# A Minibinder and Its Interface with a Cytosolic Protein

The starting design is a 70-residue helical minibinder set against a cytosolic protein, or possibly one domain of it.

Starting design: MTPEELDRFVEAVAAGVSAFNRAIDASSDEEEKARLMRAMERFAGKAYVVFQSQGGTLSELRRRLRRAMQ

Target: MDLEALPREDLISLVRIYSRNWLAHDGCWFLAAEERHGLKEAMELDRAAWARFAPAEARRIMEAFRIPHGGGLWSLGRALEYRLYATINRQECQAVDDHLMRFRMLECRVQATRQQKGLPAFPCRGVGLVEYSEFARAVDPRIETRCLHAPPDPVSTSYCEWEFALPQ

In silico complex, binder last:
């Protein structure tokens, strides 16, 4: 397939399909692990997978979009917008100041799909801490990550919210 | 800020980023280029804090900077 020959609309459709197919396949892997080994083991496998994937994902984005290593919270915010989740979910970065940034999921396909299917909320805190902390550290090793809330915590204005901090 | 003041702010930020890019392009020293890129990112980050305080978003600032730098 010659990507350069495709019209812009077809390239956008491919990106959306690839993003959704990847997310679906990742979910199918999790469900298979959970069915065979239970939730606790599936969560441990998911954390291990994210520990490997998150820094690799960040580095690929940084290379493709010329985001410098050690560029702080602005660089992290740029990198987060190029993740496949940015094409699927509704997400928002908010600068609190030049040393603190908050990142929240206003709409989350994973949680919405599970709710529609009558499944319990996915417990995102533990996996998400690995995912976001390893992603952020690959962008800038000074960045520290904190979970403000995540499912199954009570949701009021967002599905999950994360805080990224640079030391003063 | 008024919308017009915010437009001028974005134009000033774009001018600053463009100046960093010219300095990076003119350098033959990879260590200097890395320092300039990090300085540019710090500059843009401070601009983002100001822009967000006026109700703007990261995505909006990035889009407006791309337009202003064309």
């Amino acid at each position: 397939m010659d990507l350069e020959a495709l019209p812009r609309e077809d390239l956008i459709s491919l990106v959306r399909i690839y993003s959704r197919n990847w997310l679906a396949h990742d979910g199918c892997w999790f469900l298979a692990a959970e069915e065979r080994h239970g939730l606790k083991e599936a969560m441990e496998l998911d954390r291990a997978a994210w520990a490997r994937f998150a820094p690799a994902e960040a580095r690929r984005i940084m290379e493709a979009f010329r985001i410098p290593h050690g560029g702080g919270l602005w660089s992290l915010g740029r990198a987060l917008e190029y993740r496949l989740y940015a094409t699927i979910n509704r997400q928002e970065c908010q600068a609190v100041d030049d040393h603190l940034m908050r990142f929240r999921m206003l709409e989350c396909r994973v949680q919405a799909t599970r709710q529609q299917k009558g499944l319990p909320a996915f417990p995102c805190r533990g996996v998400g801490l690995v995912e976001y902390s390893e992603f952020a550290r690959a962008v800038d090793p000074r960045i520290e990550t904190r979970c403000l809330h995540a499912p199954p915590d009570p949701v009021s204005t967002s599905y999950c919210e994360w805080e990224f901090a640079l030391p003063q | 800020m008024t919308p017009e003041e915010l437009d001028r702010f974005v134009e000033a930020v774009a001018a600053g980023v463009s100046a960093f890019n010219r300095a990076i392009d003119a350098s033959s020293d990879e260590e200097e280029k890395a320092r300039l890129m990090r300085a540019m990112e710090r500059f843009a980050g401070k601009a983002y804090v100001v822009f967000q305080s006026q109700g703007g978003t990261l995505s909006e600032l990035r889009r407006r900077l791309r337009r202003a730098m064309q």

The binder engages through its second and third helices. Its Glu41, Ala44, Tyr48, Leu58, Leu61 and Arg62 gather around the target's Trp74. Along the same target helix, Arg78 forms a salt bridge with binder Glu41, and Glu81 with binder Arg62. Binder Tyr48, Val49 and Gln52 meet a target strand that includes Cys93 through Asp97.

All structures and binding effects here are model predictions, and experiments might show otherwise. Each design is made from the running best, initially the starting design, and compared with it.

## Across the two contact helices

What happens with M37D/L58Y?

Prediction: The pair is expected to reduce affinity. Binder Met37 originally lies against target Pro68, and binder Leu58 among the target's Trp74, Gly77, Glu81 and Cys93. Added charge or bulk could disturb these contacts, but the mutant cannot be placed reliably, and neither mutation can be singled out.

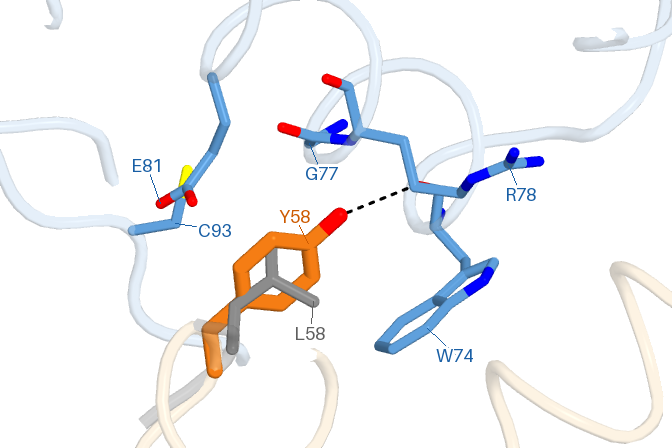
L58Y is shown beside target Trp74, Gly77, Arg78, Glu81 and Cys93, with the old side chain gray, the new one orange and target residues blue. Each close-up shows one of several predicted models, with close polar atoms joined by dashes; the text counts only contacts that most of the models share.

What does Q52V do?

Prediction: Affinity is expected to fall. Gln52, in binder helix 2, touches target Ala95, while the valine design has no dependable bound structure. Valine's branched, nonpolar side chain may suit this helical site poorly.

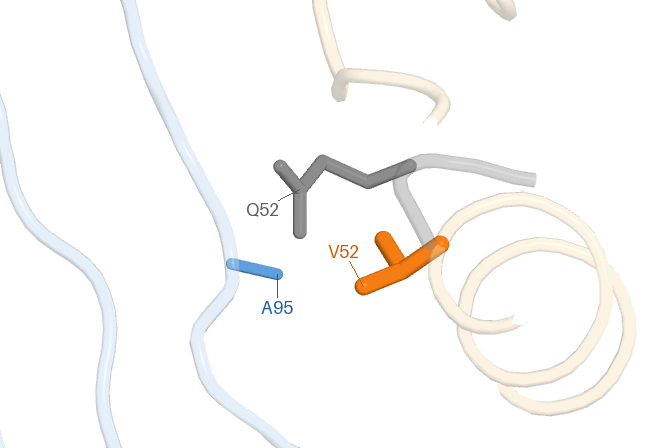
Q52V is shown with target Ala95.

How does F51E fare?

Prediction: It is expected to reduce affinity. Phe51, also in binder helix 2, makes no lasting target contact, and the mutant's placement is uncertain, so contacts do not explain the result.

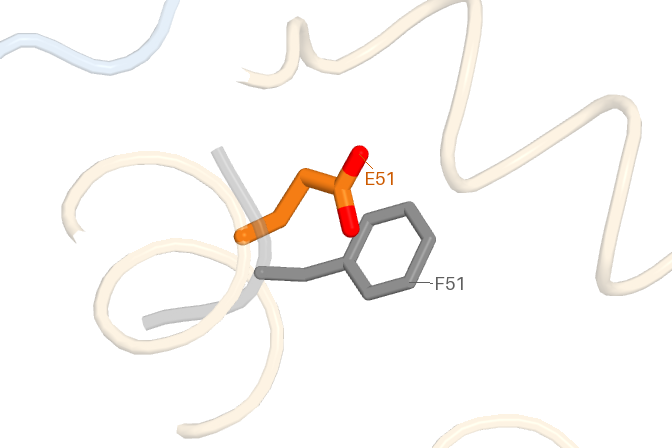
F51E is shown with no target residue close enough to draw.

What about L61F?

Prediction: This mutation is expected to enhance affinity, and it enters the running best. Both side chains reach target Trp74 from binder helix 3, but an aromatic ring may fit the tryptophan more fully. Neighboring binder Arg62 also gains packing against target Glu81.

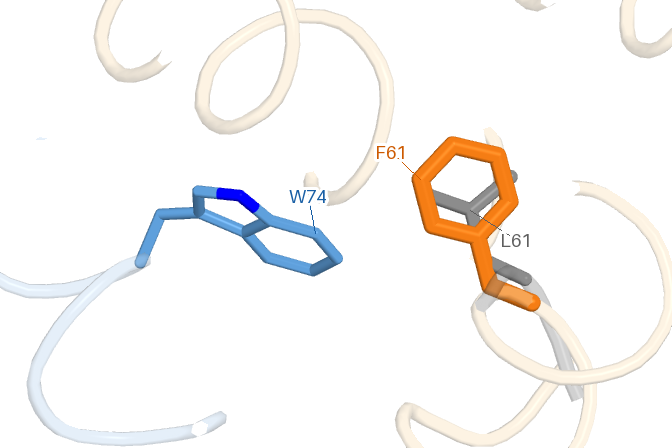
L61F appears beside target Trp74.

Where does E41Q/R62L lead?

Prediction: A large reduction in affinity is expected. Binder Glu41 and Arg62 pair with target Arg78 and Glu81, and neutral replacements cannot form those salt bridges. That is a plausible cause, although no reliable complex emerges to confirm it.

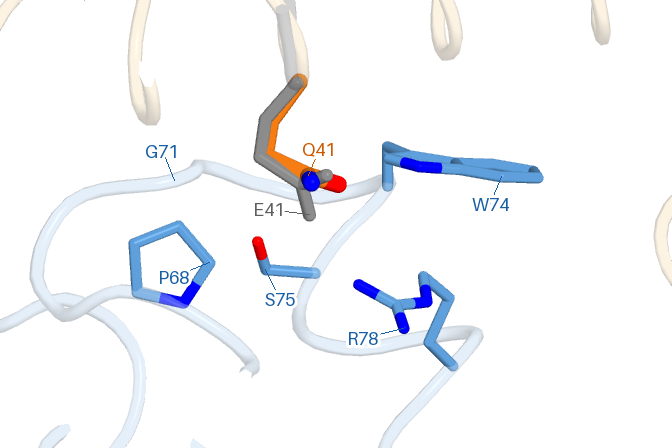
E41Q is shown with target Pro68, Gly71, Trp74, Ser75 and Arg78.

## Helix 2 and the target strand

What follows from M37I/V49K?

Prediction: Together they are expected to reduce affinity sharply. Beforehand, binder Met37 touches target Pro68, and binder Val49 touches target Asp97 and Asp98. Lysine might seem a natural partner for aspartates, yet the model finds no convincing placement. A poor fit at either position could outweigh the attraction.

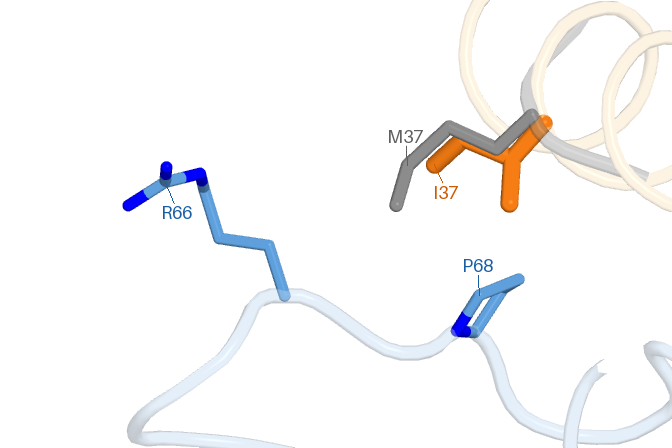
M37I, laid onto the earlier design's pose, is shown with target Arg66 and Pro68.

How does Q52L/R62E compare?

Prediction: Affinity is expected to drop greatly. Leucine cannot reproduce the hydrogen bond from binder Gln52 to target Ala95's backbone, and binder Glu62 would face a like charge in target Glu81. Either could matter, but the bound arrangement is unresolved.

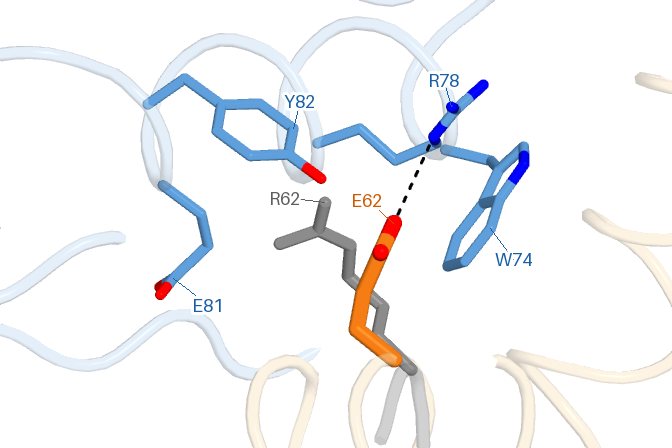
R62E appears with target Trp74, Arg78, Glu81 and Tyr82.

What comes of Y48L/Q52S?

Prediction: The pair is expected to enhance affinity greatly, and both mutations join L61F in the running best. Binder Leu48 still contacts target Trp74 and Ala95, though it lacks tyrosine's hydrogen bond to the Cys93 backbone. Binder Ser52 retains the bond to Ala95's backbone.

Nearby, binder Gly56 gains a backbone hydrogen bond to target Gln94, binder Thr57 meets target Glu92, and binder Leu58 bonds backbone to backbone with target Cys93. Target Glu81 loses a backbone bond from binder Ser59 and packing from binder Arg62. The smaller side chains may let the binder's loop settle against the strand, though their separate contributions are unknown.

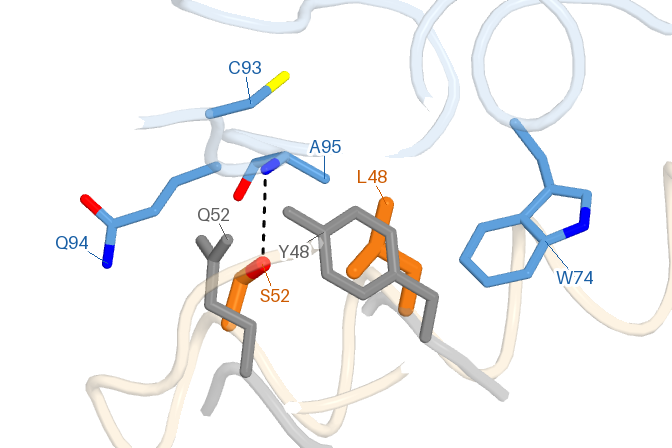
Y48L/Q52S is shown with target Trp74, Cys93, Gln94 and Ala95.

## Helix 3 and the target helix

What is the effect of L58F?

Prediction: It is expected to reduce affinity substantially. Phenylalanine keeps leucine's contacts and also reaches target Arg78, but binder Ser52 loses its hydrogen bond to target Ala95. The ring may wedge the surfaces apart, which would also fit the earlier design containing tyrosine here.

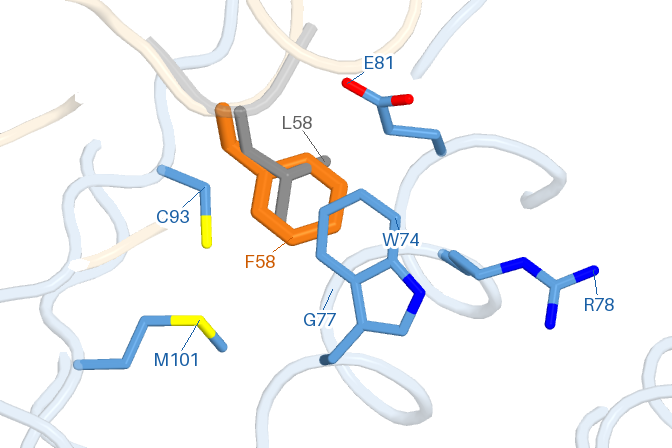
L58F appears among target Trp74, Gly77, Arg78, Glu81, Cys93 and Met101.

And R62I?

Prediction: Reduced affinity is expected. Isoleucine still touches target Trp74 and Arg78 and removes a positive charge near the latter. However, it gives up arginine's salt bridge to target Glu81 and hydrogen bond to Tyr82, which appear to matter more.

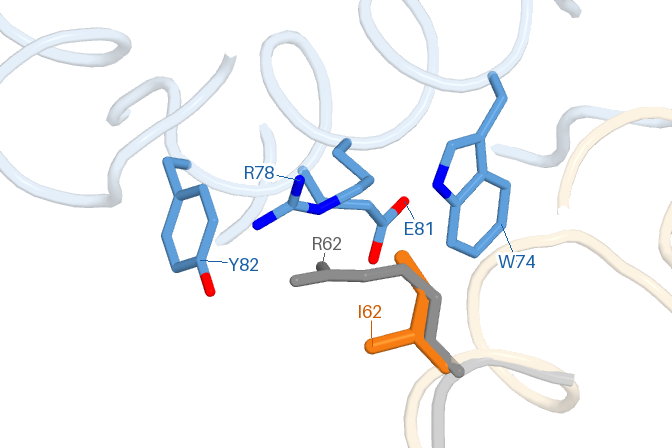
R62I is shown with target Trp74, Arg78, Glu81 and Tyr82.

## The charged neighbors of helix 2

How does V49L turn out?

Prediction: Affinity is expected to be much reduced. Binder Val49 touches only target Asp97 in the running best, whereas leucine also reaches Ala95 and Asp98. Binder Glu41 gains a hydrogen bond to target Trp74, but binder Gly56 loses its bond to Gln94, and binder Leu65 loses contact with Trp74. The longer side chain may shift how the binder sits.

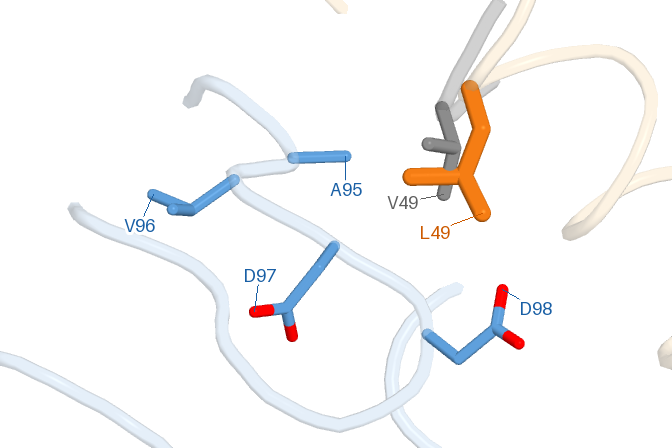
V49L appears with target Ala95, Val96, Asp97 and Asp98.

What if the design carries E4K/V49L?

Prediction: This too is expected to reduce affinity greatly. Position 4, in binder helix 1, has no consistent target contact with either charge. Binder Leu49 touches target Asp97 and Asp98, and binder Glu41 and Ser59 gain hydrogen bonds. These contacts do not explain the drop, but the previous design points to Leu49.

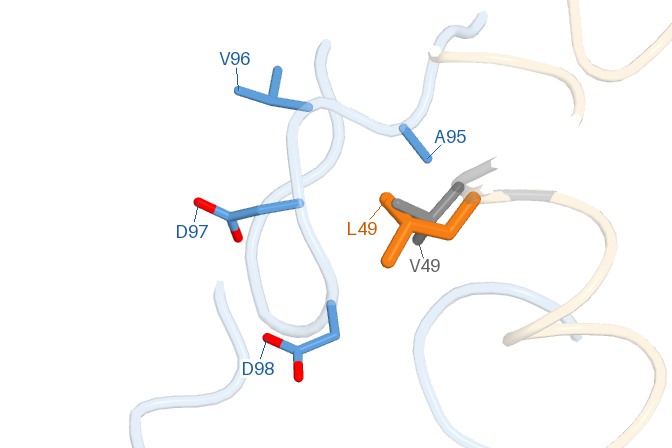
V49L is shown beside target Ala95, Val96, Asp97 and Asp98.

What does E41K bring?

Prediction: A steep reduction in affinity is expected. Binder Glu41 hydrogen-bonds to target Ser75 and pairs with Arg78. Lysine would probably repel that arginine, although the mutant has no trustworthy placement to inspect.

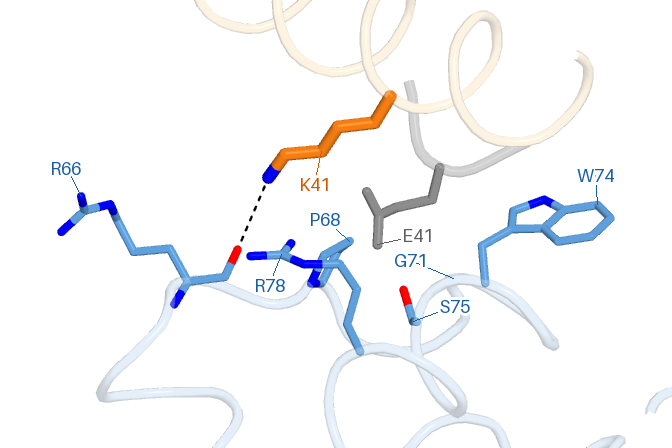
E41K appears with target Arg66, Pro68, Gly71, Trp74, Ser75 and Arg78.

## The binder loop and the area around target Arg78

How does G55E/S59Y do?

Prediction: The combination is expected to reduce affinity strongly. Binder loop position 55 only grazes target Gln94, before and after. In helix 3, Ser59's hydrogen bond to target Glu81 gives way to tyrosine packing and a backbone bond. Losing either glycine's flexibility or serine's small polar group could be responsible.

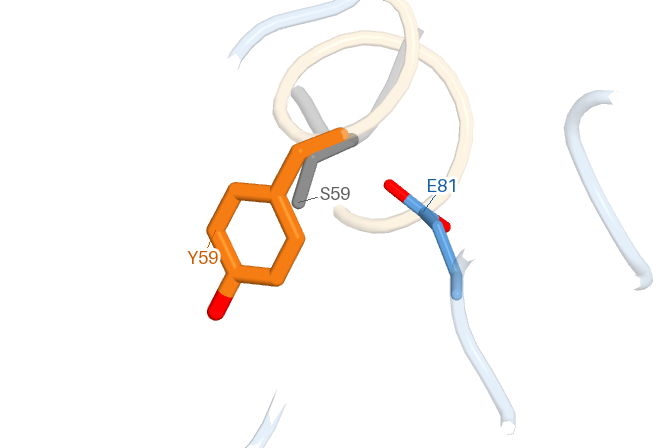
S59Y is shown with target Glu81.

What about M40R?

Prediction: Enhanced affinity is expected, so M40R is carried into the running best. Met40, in binder helix 2, has no persistent target contact, while arginine sits near the like-charged target Arg78. The contacts do not explain this gain.

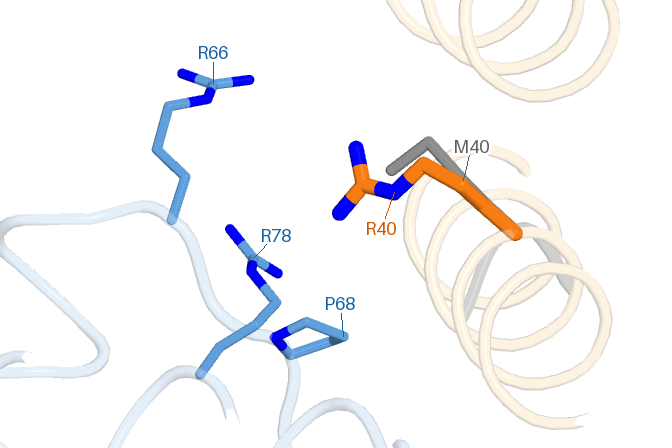
M40R appears with target Arg66, Pro68 and Arg78.

What happens with G55L?

Prediction: It is expected to reduce affinity. Leucine, like glycine, only brushes target Gln94, so contacts offer little explanation. The binder loop may favor a backbone shape that glycine adopts easily, consistent with the design containing glutamate here.

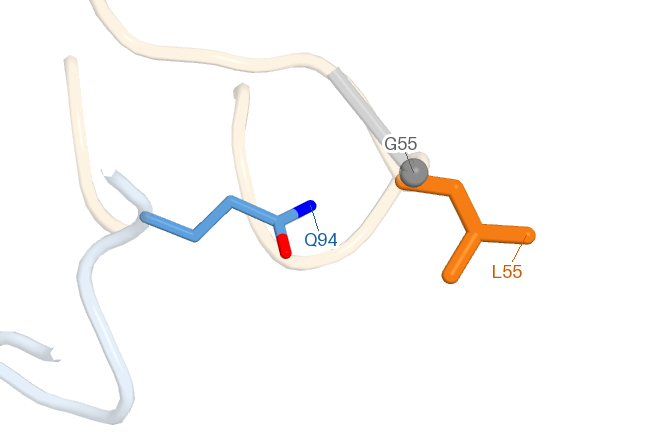
G55L is shown beside target Gln94.

What does E41Q do alone?

Prediction: Affinity is expected to decline. Glutamine keeps the contacts with target Pro68, Gly71 and Trp74 and the hydrogen bond to Ser75, but loses the salt bridge to Arg78. Binder Arg38 also leaves target Gly70, and binder Arg40 is no longer near Arg78. Together with E41K, this suggests that the negative charge itself matters.

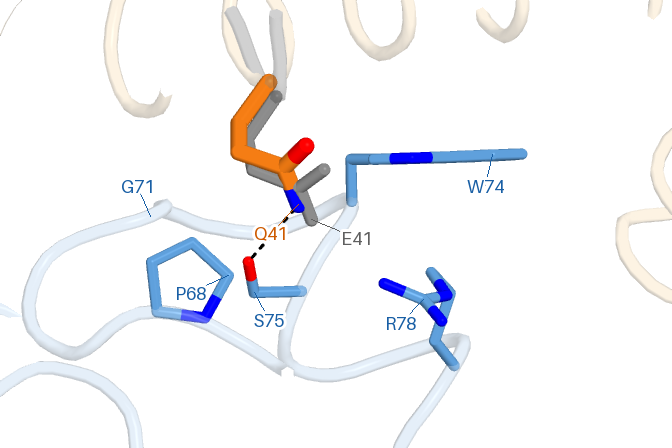
E41Q appears with target Pro68, Gly71, Trp74, Ser75 and Arg78.

## The whole interface

The best design overall carries M40R/Y48L/Q52S/L61F. It is expected to bind far more strongly than the starting design, and its interface is predicted with confidence.

Final design: MTPEELDRFVEAVAAGVSAFNRAIDASSDEEEKARLMRARERFAGKALVVFSSQGGTLSEFRRRLRRAMQ

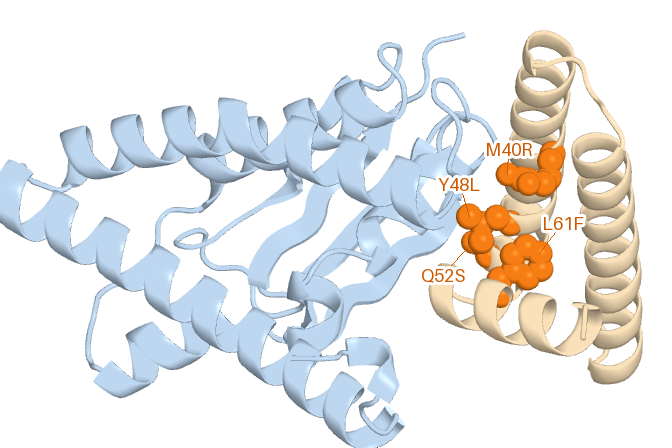
The final complex shows the target in pale blue and the binder in pale orange, with side chains that differ from the start as orange spheres.

The predictions favor a binder that surrounds target Trp74 with fitted nonpolar side chains: phenylalanine at 61 and leucine at 48 and 58. They also favor complementary charges, with binder Glu41 facing target Arg78 and binder Arg62 facing target Glu81. Along the target strand, they prefer the compact binder pair Leu48 and Ser52, which comes with new backbone hydrogen bonds nearby, plus valine at 49 and glycine at 55. Binder Arg40 is favored for reasons that remain unclear.

They disfavor neutralizing or reversing the charges at binder positions 41 and 62, and adding bulk at 49, 55 or 58, even when the larger side chain touches more of the target.